An arginine on the surface of the target, an ASCH domain-containing protein from Candidatus Giovannonibacteria, faces an acidic helix of a 70-residue minibinder. All structures and binding outcomes described here are computed, and none comes from an experiment.

Target sequence: MGGGEIELISNNWFNKIAMDHIAIMRKSWGLTDKILSGEKKIESRWYSAKFSPWDKIKKGDMVYFKNSGELVRIKSKVRRVVQFAGLNPKKVKEILYKYGKADGIENNKLSKFYARFKNKKYCILIFFRKSCRDKAV

Starting binder: MKKKYNKDKPLTKEQKERIKKFIQTVSDEVLDFLEDKNIDLFEINPDSKDVEENQEYFYRLLEAMDELEQ

Folding the sequences together gives this model.
């Protein structure tokens, strides 16, 4: 399939957009390569309060991924969304360890991510279908 | 504690353009700063159909951007 549904050139990627969601990824974490390889099947986002896309992202939506400082390179269709509220450190650890592999987190990095997210109160898990590199972006 | 923005009003065109330019250049270090402010750059398109529903989020982002420019 020609993957030209995303326009990702300079400022124009905001214009004319049917993009529902843009996920900015930390380049240093290297997770976008794992999305392309299929190793990462879930994107997790962690919050202290209910912010978008809480209660708005749903099956069928498109999520576009970019690394910090780079153009959007990946589009994925949302297959399933799971949301958690009322988190405490124990629940955060349970989610991270249960879903970490699918989230692309190497086992030896789980404690680092736990330390980063342990005080968050909300989590959105986004399960996506086959991801496509988009050269037009 | 004084609020800098009237969070009941829609974002202005100038505010939206400022956010768009910021997002294009954000680095990992800036992302860490934003995370300390409990801001995640996921739904960050100020021209999205949901911009008014996410207005508080965008104003929190603008406040954090102001702090970075100091």
């Amino acid at each position: 399939m020609g993957g030209g549904e995303i326009e990702l050139i300079s400022n124009n990627w905001f214009n004319k957009i049917a993009m529902d969601h843009i996920a900015i990824m930390r380049k240093s974490w290297g997770l976008t390569d794992k999305i392309l390889s299929g190793e990462k099947k879930i994107e997790s986002r962690w919050y202290s309060a209910k912010f978008s896309p809480w209660d708005k992202i749903k099956k069928g939506d498109m999520v576009y991924f970019k690394n910090s400082g780079e153009l959007v390179r990946i589009k994925s269709k949302v297959r399933r969304v799971v949301q958690f509220a009322g988190l405490n450190p124990k629940k955060v650890k349970e989610i991270l360890y249960k879903y970490g592999k699918a989230d692309g987190i190497e086992n030896n990095k789980l404690s680092k991510f736990y330390a980063r997210f342990k005080n968050k109160k909300y989590c959105i898990l986004i399960f996506f279908r086959k991801s496509c590199r988009d050269k037009a972006v | 504690m004084k609020k800098k923005y009237n969070k009941d009003k829609p974002l202005t065109k100038e505010q939206k353009e400022r956010i768009k330019k910021f997002i294009q250049t954000v680095s990992d270090e800036v992302l860490d700063f934003l995370e300390d402010k409990n801001i995640d750059l996921f739904e960050i398109n100020p021209d999205s159909k949901d911009v008014e529903e996410n207005q508080e989020y965008f104003y929190r982002l603008l406040e954090a951007m102001d702090e970075l420019e100091q």

Each step alters the reference, meaning the best binder so far, which at first is the starting design.

The first step changes Val26 to Arg and Asn54 to Tyr, and predicted affinity is lower. In the reference, Val26 lies in a loop against target Ile24, while Asn54, in the third helix, hydrogen-bonds to target Ser52 and Lys56. Both replacements are bulkier and may fit poorly, but the variant cannot be placed reliably on the target.

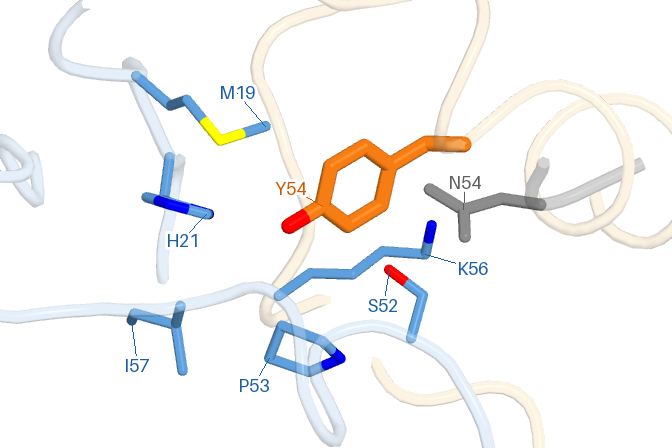
Asn54 to Tyr near target Ser52 and Lys56, with the old side chain gray, the new one orange and target residues blue. These views use one predicted model apiece and draw its polar contacts as dashes; a bond that most other predictions lack is treated as absent in the text.

Changing Asp28 to Ser and Asp40 to Asn is predicted to be harmful. Asp28, in the binder's second helix, hydrogen-bonds to target Lys27, Ser28 and Ser68, and loop residue Asp40 forms a salt bridge with target Arg45. The new contacts are uncertain, but losing either negative charge could matter beside these basic residues.

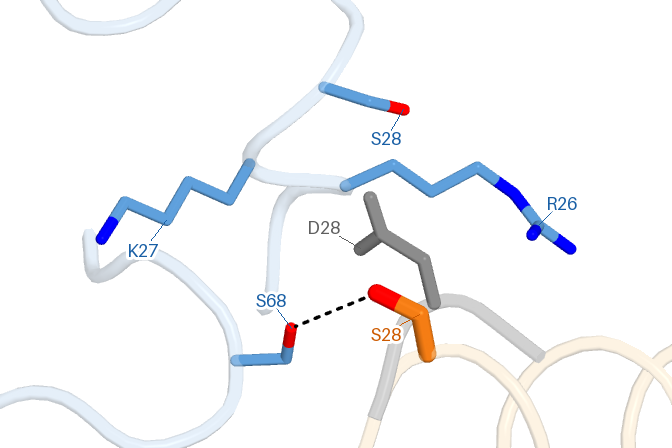
Asp28 to Ser, with target Arg26, Lys27, Ser28 and Ser68.

Asp40 to Gln with Glu53 to Ala is predicted to be harmless, though no improvement, so the reference stays. Gln40 still leans on target Tyr47 and trades the salt bridge for a hydrogen bond to the backbone of target Trp46, which may compensate. Ala53 gives up a salt bridge to target Lys56, suggesting that this pairing is dispensable.

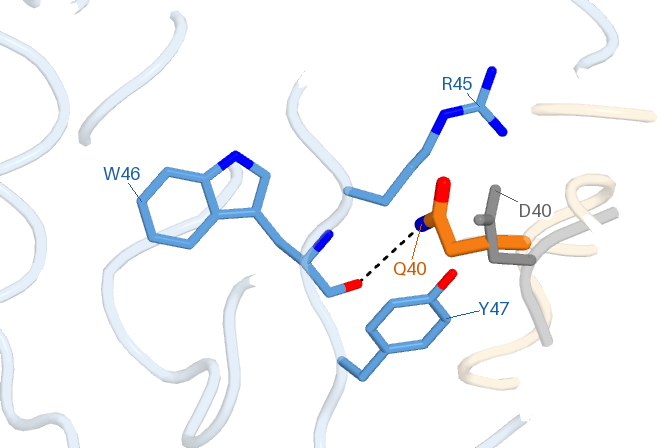
Asp40 to Gln beside target Arg45, Trp46 and Tyr47.

For Asn45 to Leu and Arg60 to Glu, the predicted effect is negative. Asn45, in a loop, rests against target Phe14, and Arg60, in the third helix, against target Phe51. Without a dependable model of the variant, the cause remains open.

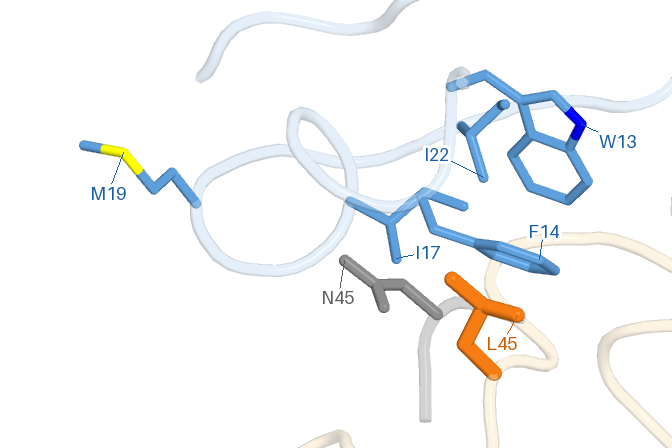
Asn45 to Leu near target Phe14, Met19 and Ile22.

Gln24 to Thr together with Asp28 to Asn lowers predicted affinity. Gln24 reaches from the first helix to hydrogen-bond with target Asn11. Threonine may be too short for this, and asparagine keeps the shape of aspartate without its charge, though the resulting geometry is unresolved.

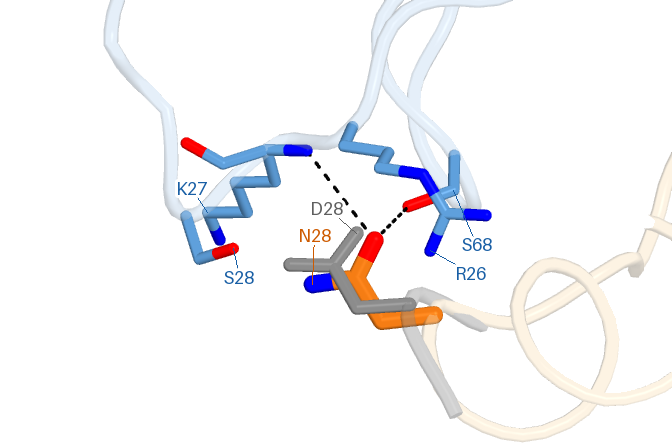
Asp28 to Asn among target Arg26, Lys27, Ser28 and Ser68.

With Lys20 to Ala and Asp28 to Met, predicted affinity is much lower. Alanine removes most of a first-helix side chain that lies against target Phe14, and methionine cannot reproduce the hydrogen bonds of the aspartate. Either loss could contribute, and no trustworthy arrangement of the complex emerges.

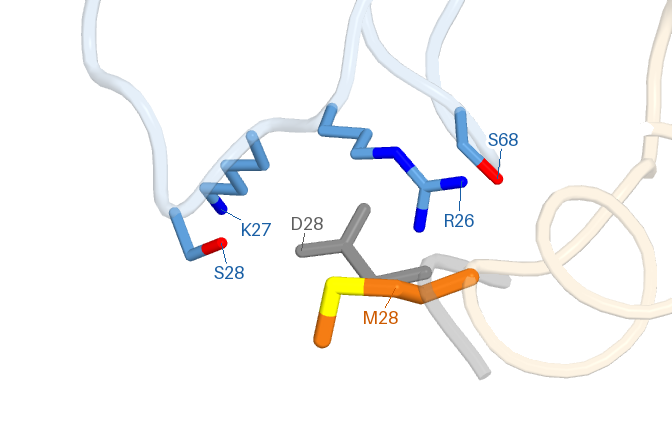
Asp28 to Met, shown with target Arg26, Ser28 and Ser68.

The next step changes Glu43 to Met and Pro46 to Leu, and the predicted effect is strongly positive. Glu43, on the binder's strand, hydrogen-bonds to target His21, whereas Met43 pairs backbone to backbone with target Ile22. In the following loop, Leu46 does not hold the proline's contact with target Phe14, but its neighbour Asn45 gains a backbone hydrogen bond with target Asp20. Binder Ile44 shifts from target Ile24 to Met19, and the first helix loses some packing against target Trp13 and Phe14.

Proline restricts the backbone and lacks an amide hydrogen, so removing it may let the strand pair further along the target. Methionine also tends to suit strands better than glutamate. Their contributions cannot be separated, and both substitutions enter the reference.

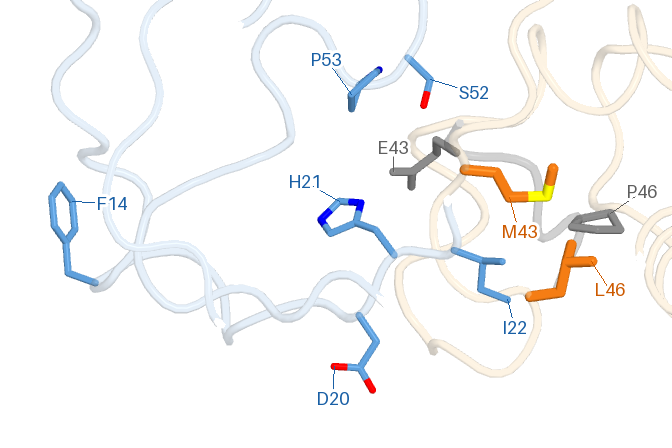
Glu43 to Met and Pro46 to Leu, with target Phe14, Asp20, His21 and Ile22.

Ile23 to Val with Ile44 to Lys is predicted to be helpful. In the first helix, Val23 keeps a backbone hydrogen bond to target Lys66 and adds packing against target Phe14 and Ile24. Lys44 gives up the contact with target Met19 and only grazes the surface. Elsewhere, binder Lys20 returns to target Phe14, Met43 settles against target Ile22, and Asn45 hydrogen-bonds to the backbone of target Met19. The smaller valine may seat the helix better on this hydrophobic patch, although the lysine could also contribute. Both substitutions are carried forward.

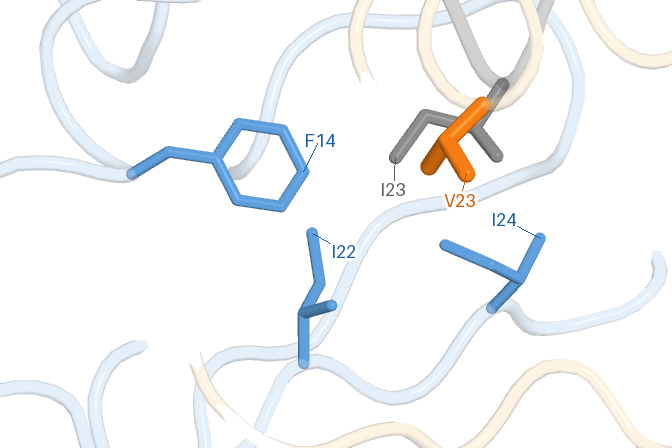
Ile23 to Val beside target Phe14, Ile22 and Ile24.

Changing Lys20 to Arg and Asp47 to Ser gives lower predicted affinity than this new reference. Arg20 keeps the charge but loses the packing against target Phe14, a plausible cause. In the loop, Asp47 only brushes target Phe14 and Asn15, and serine makes no lasting contact.

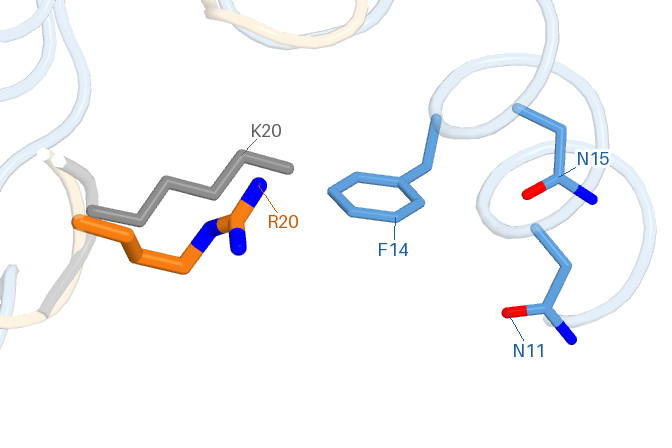
Lys20 to Arg near target Asn11, Phe14 and Asn15.

Gln24 to Arg plus Asp32 to Ser is predicted to be very harmful. In the reference, Gln24 bonds to target Asn11, and Asp32, in the second helix, forms salt bridges with target Arg26 and Arg116. The variant's placement is unclear, but serine cannot supply that charge pairing, and arginine may crowd the glutamine's site.

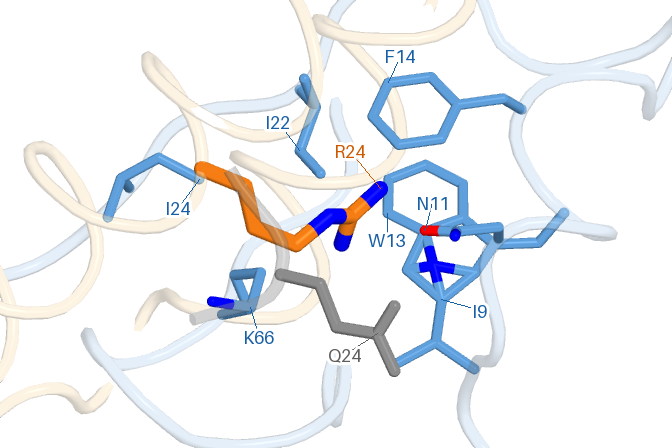
Gln24 to Arg, overlaid on the reference pose, with target Asn11, Trp13 and Phe14.

Leu41 to Arg and Phe42 to Tyr have a strongly negative predicted effect. Leu41, just before the strand, touches target Ile24 and pairs with its backbone. Phe42 sits in a largely hydrophobic pocket that includes target Ala23, Pro53, Ile57, Val63 and Ile126. Burying a charge or a hydroxyl here is probably costly, though there is no reliable structure to confirm it.

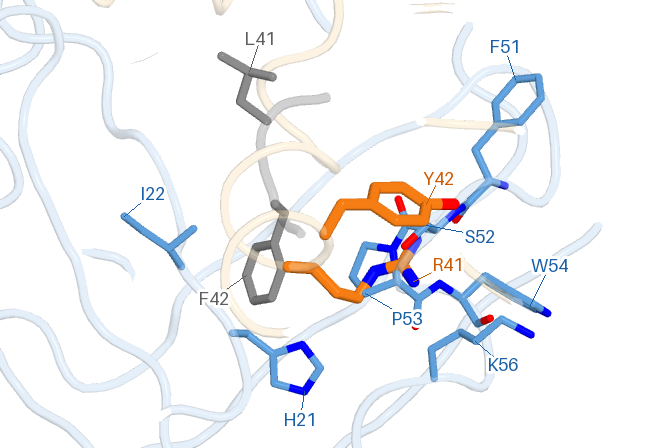
Leu41 to Arg and Phe42 to Tyr, overlaid on the reference pose, near target His21, Ile22 and Pro53.

After Met43 to Asn and Phe58 to Val, predicted affinity is far lower. Asn43 retains the backbone bond with target Ile22 but loses the packing against it. The contact of Lys20 with target Phe14 and the bond of Asn45 to target Asp20 also disappear. Neither residue at position 58 steadily touches the target, so any effect there may act through the binder's own fold.

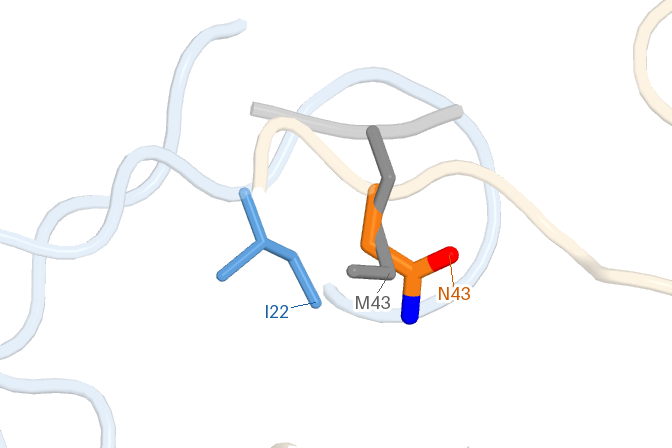
Met43 to Asn beside target Ile22.

Combining Glu35 to Ser with Asn45 to Asp is predicted to be highly harmful. Glu35, in the second helix, forms salt bridges with target Arg26, Arg116 and Lys120, while Asn45 hydrogen-bonds to the backbone of target Phe14 and Met19. The new interface is undetermined, but serine lacks the charge, and an aspartate side chain cannot donate hydrogen bonds to backbone carbonyls.

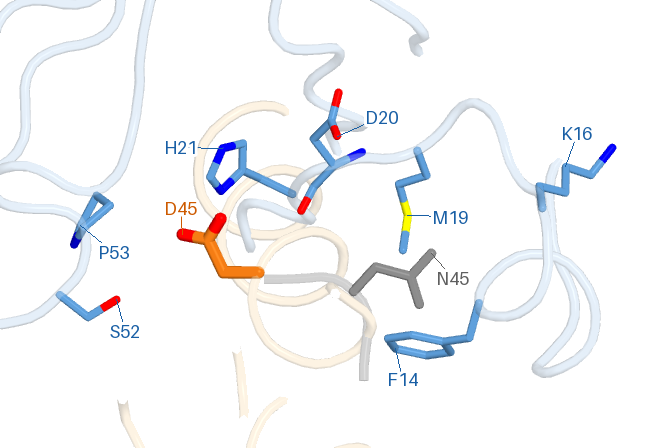
Asn45 to Asp, overlaid on the reference pose, with target Phe14, Met19 and Asp20.

Val26 to Ile and Leu41 to Lys make predicted affinity much lower. Val26 pairs with the backbone of target Gly69, and Leu41 covers target Ile24. No clear binding mode is found. As with arginine, a charge at position 41 may suit this nonpolar contact poorly, but neither step tests it alone.

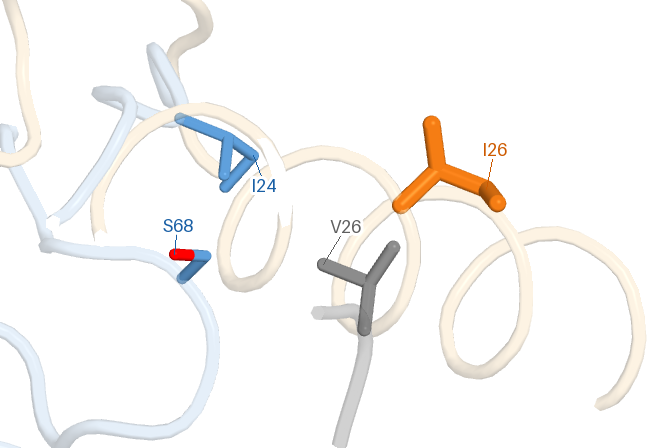
Val26 to Ile, overlaid on the reference pose, near target Ile24 and Ser68.

For Asp32 to Leu with Asn45 to Lys, the predicted effect is large and negative. Leucine cannot form salt bridges with target Arg26 and Arg116, and lysine is probably too long to copy the asparagine's bonds to the target backbone. Both explanations rest on the reference, since the variant's own contacts are uncertain.

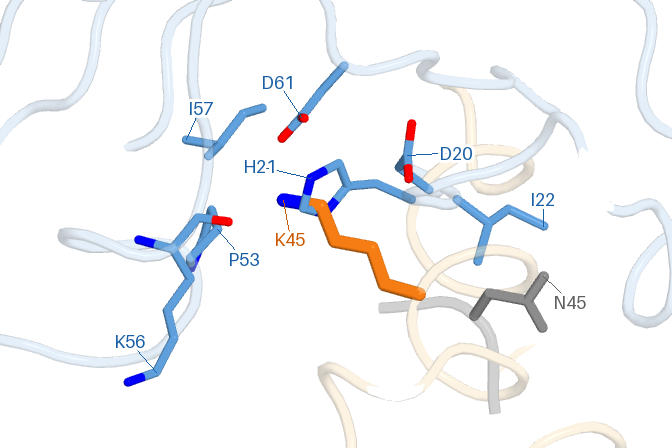
Asn45 to Lys, overlaid on the reference pose, with target Asp20, His21 and Ile22.

Leu31 to Lys and Asn38 to Gln are together predicted to be very harmful. Leu31, in the second helix, nestles against target Ile24 and Arg26, and loop residue Asn38 meets target Phe51. Lysine would bring a positive charge beside the arginine, a possible source of repulsion, though the modelled complex is too doubtful to show this.

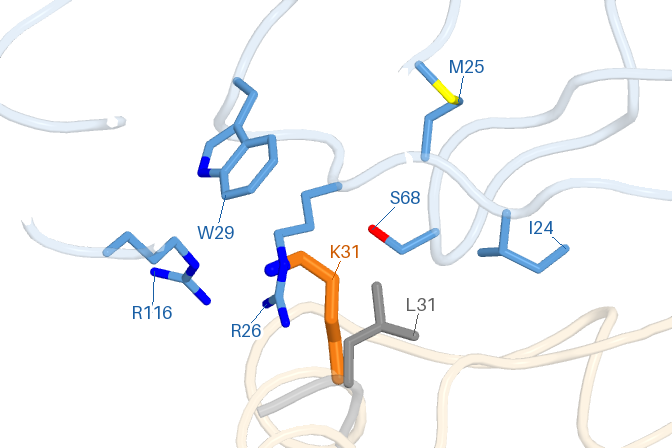
Leu31 to Lys, overlaid on the reference pose, near target Ile24, Arg26 and Arg116.

With Asp28 to Gln and Tyr57 to Trp, predicted affinity is sharply lower. Gln28 still reaches target Arg26 and Ser68 but loses the hydrogen bonds to target Lys27 and Ser28. In the third helix, Trp57 lies against target Phe51, whereas the tyrosine touches target Ser52. The binder shifts, and its Leu31, Met43 and Asn45 lose contacts too, suggesting that added bulk at one or both positions unsettles the wider fit.

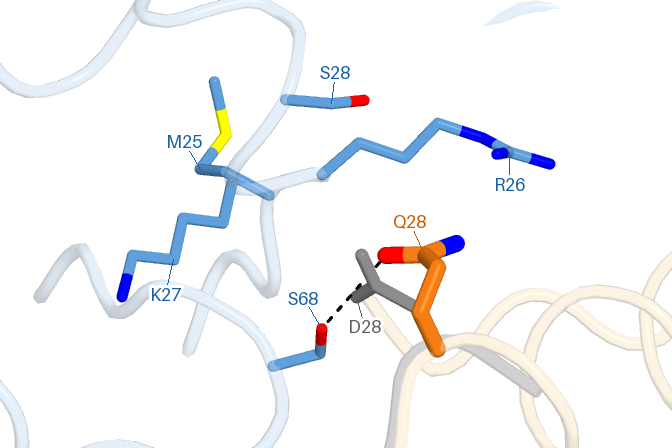
Asp28 to Gln among target Arg26, Lys27, Ser28 and Ser68.

Lys20 to Ser with Asp40 to Arg has a strongly negative predicted effect. Ser20 loses hold of target Phe14. Arg40 stays against target Tyr47 but forfeits the salt bridge to target Arg45 and brings a like charge close to target Lys120. New backbone hydrogen bonds from binder Leu41 and Phe42 apparently cannot offset these changes and further losses at binder Leu31, Met43 and Asn45.

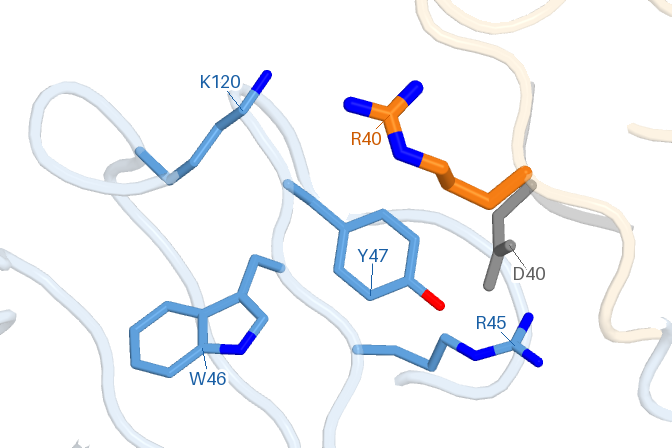
Asp40 to Arg beside target Arg45, Tyr47 and Lys120.

The best design overall carries Ile23 to Val, Glu43 to Met, Ile44 to Lys and Pro46 to Leu. Its predicted affinity is much higher than that of the starting binder, and its interface is modelled with confidence.

Final binder: MKKKYNKDKPLTKEQKERIKKFVQTVSDEVLDFLEDKNIDLFMKNLDSKDVEENQEYFYRLLEAMDELEQ

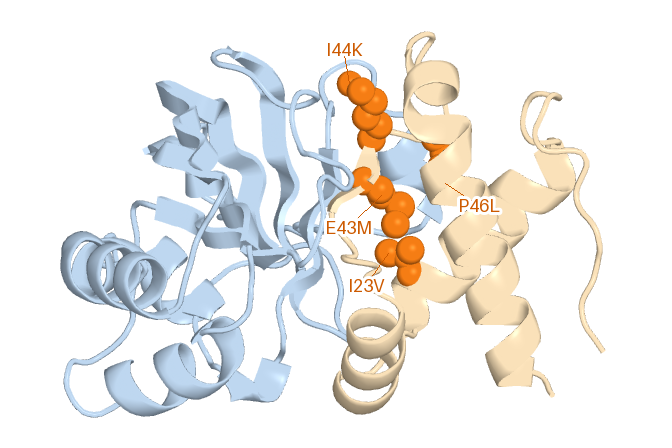
The whole final complex, with the target pale blue, the binder pale orange and side chains that differ from the start as orange spheres.

The predictions favor a binder whose residues 41 to 45 pair with the target backbone from Asp20 to Ile24. This segment does best with nonpolar Leu41 and Met43, Phe42 in the hydrophobic pocket, a hydrogen-bonding Asn45, and leucine in place of proline at 46. In the first helix, Lys20 and Val23 cover target Phe14, while Gln24 offers an amide to target Asn11. Around target Arg26 and Arg116, the favored surface is acidic, with Asp28 for hydrogen bonds and Asp32 and Glu35 for salt bridges, alongside nonpolar Leu31.

Binder positions 40 and 53 appear to tolerate glutamine and alanine, respectively. The predictions discourage removing the second helix's contacting acids, placing positive charges at 31, 40 or 41, adding a hydroxyl to Phe42, and replacing Asn45. Because every substitution comes with a partner, each single-position preference remains an inference.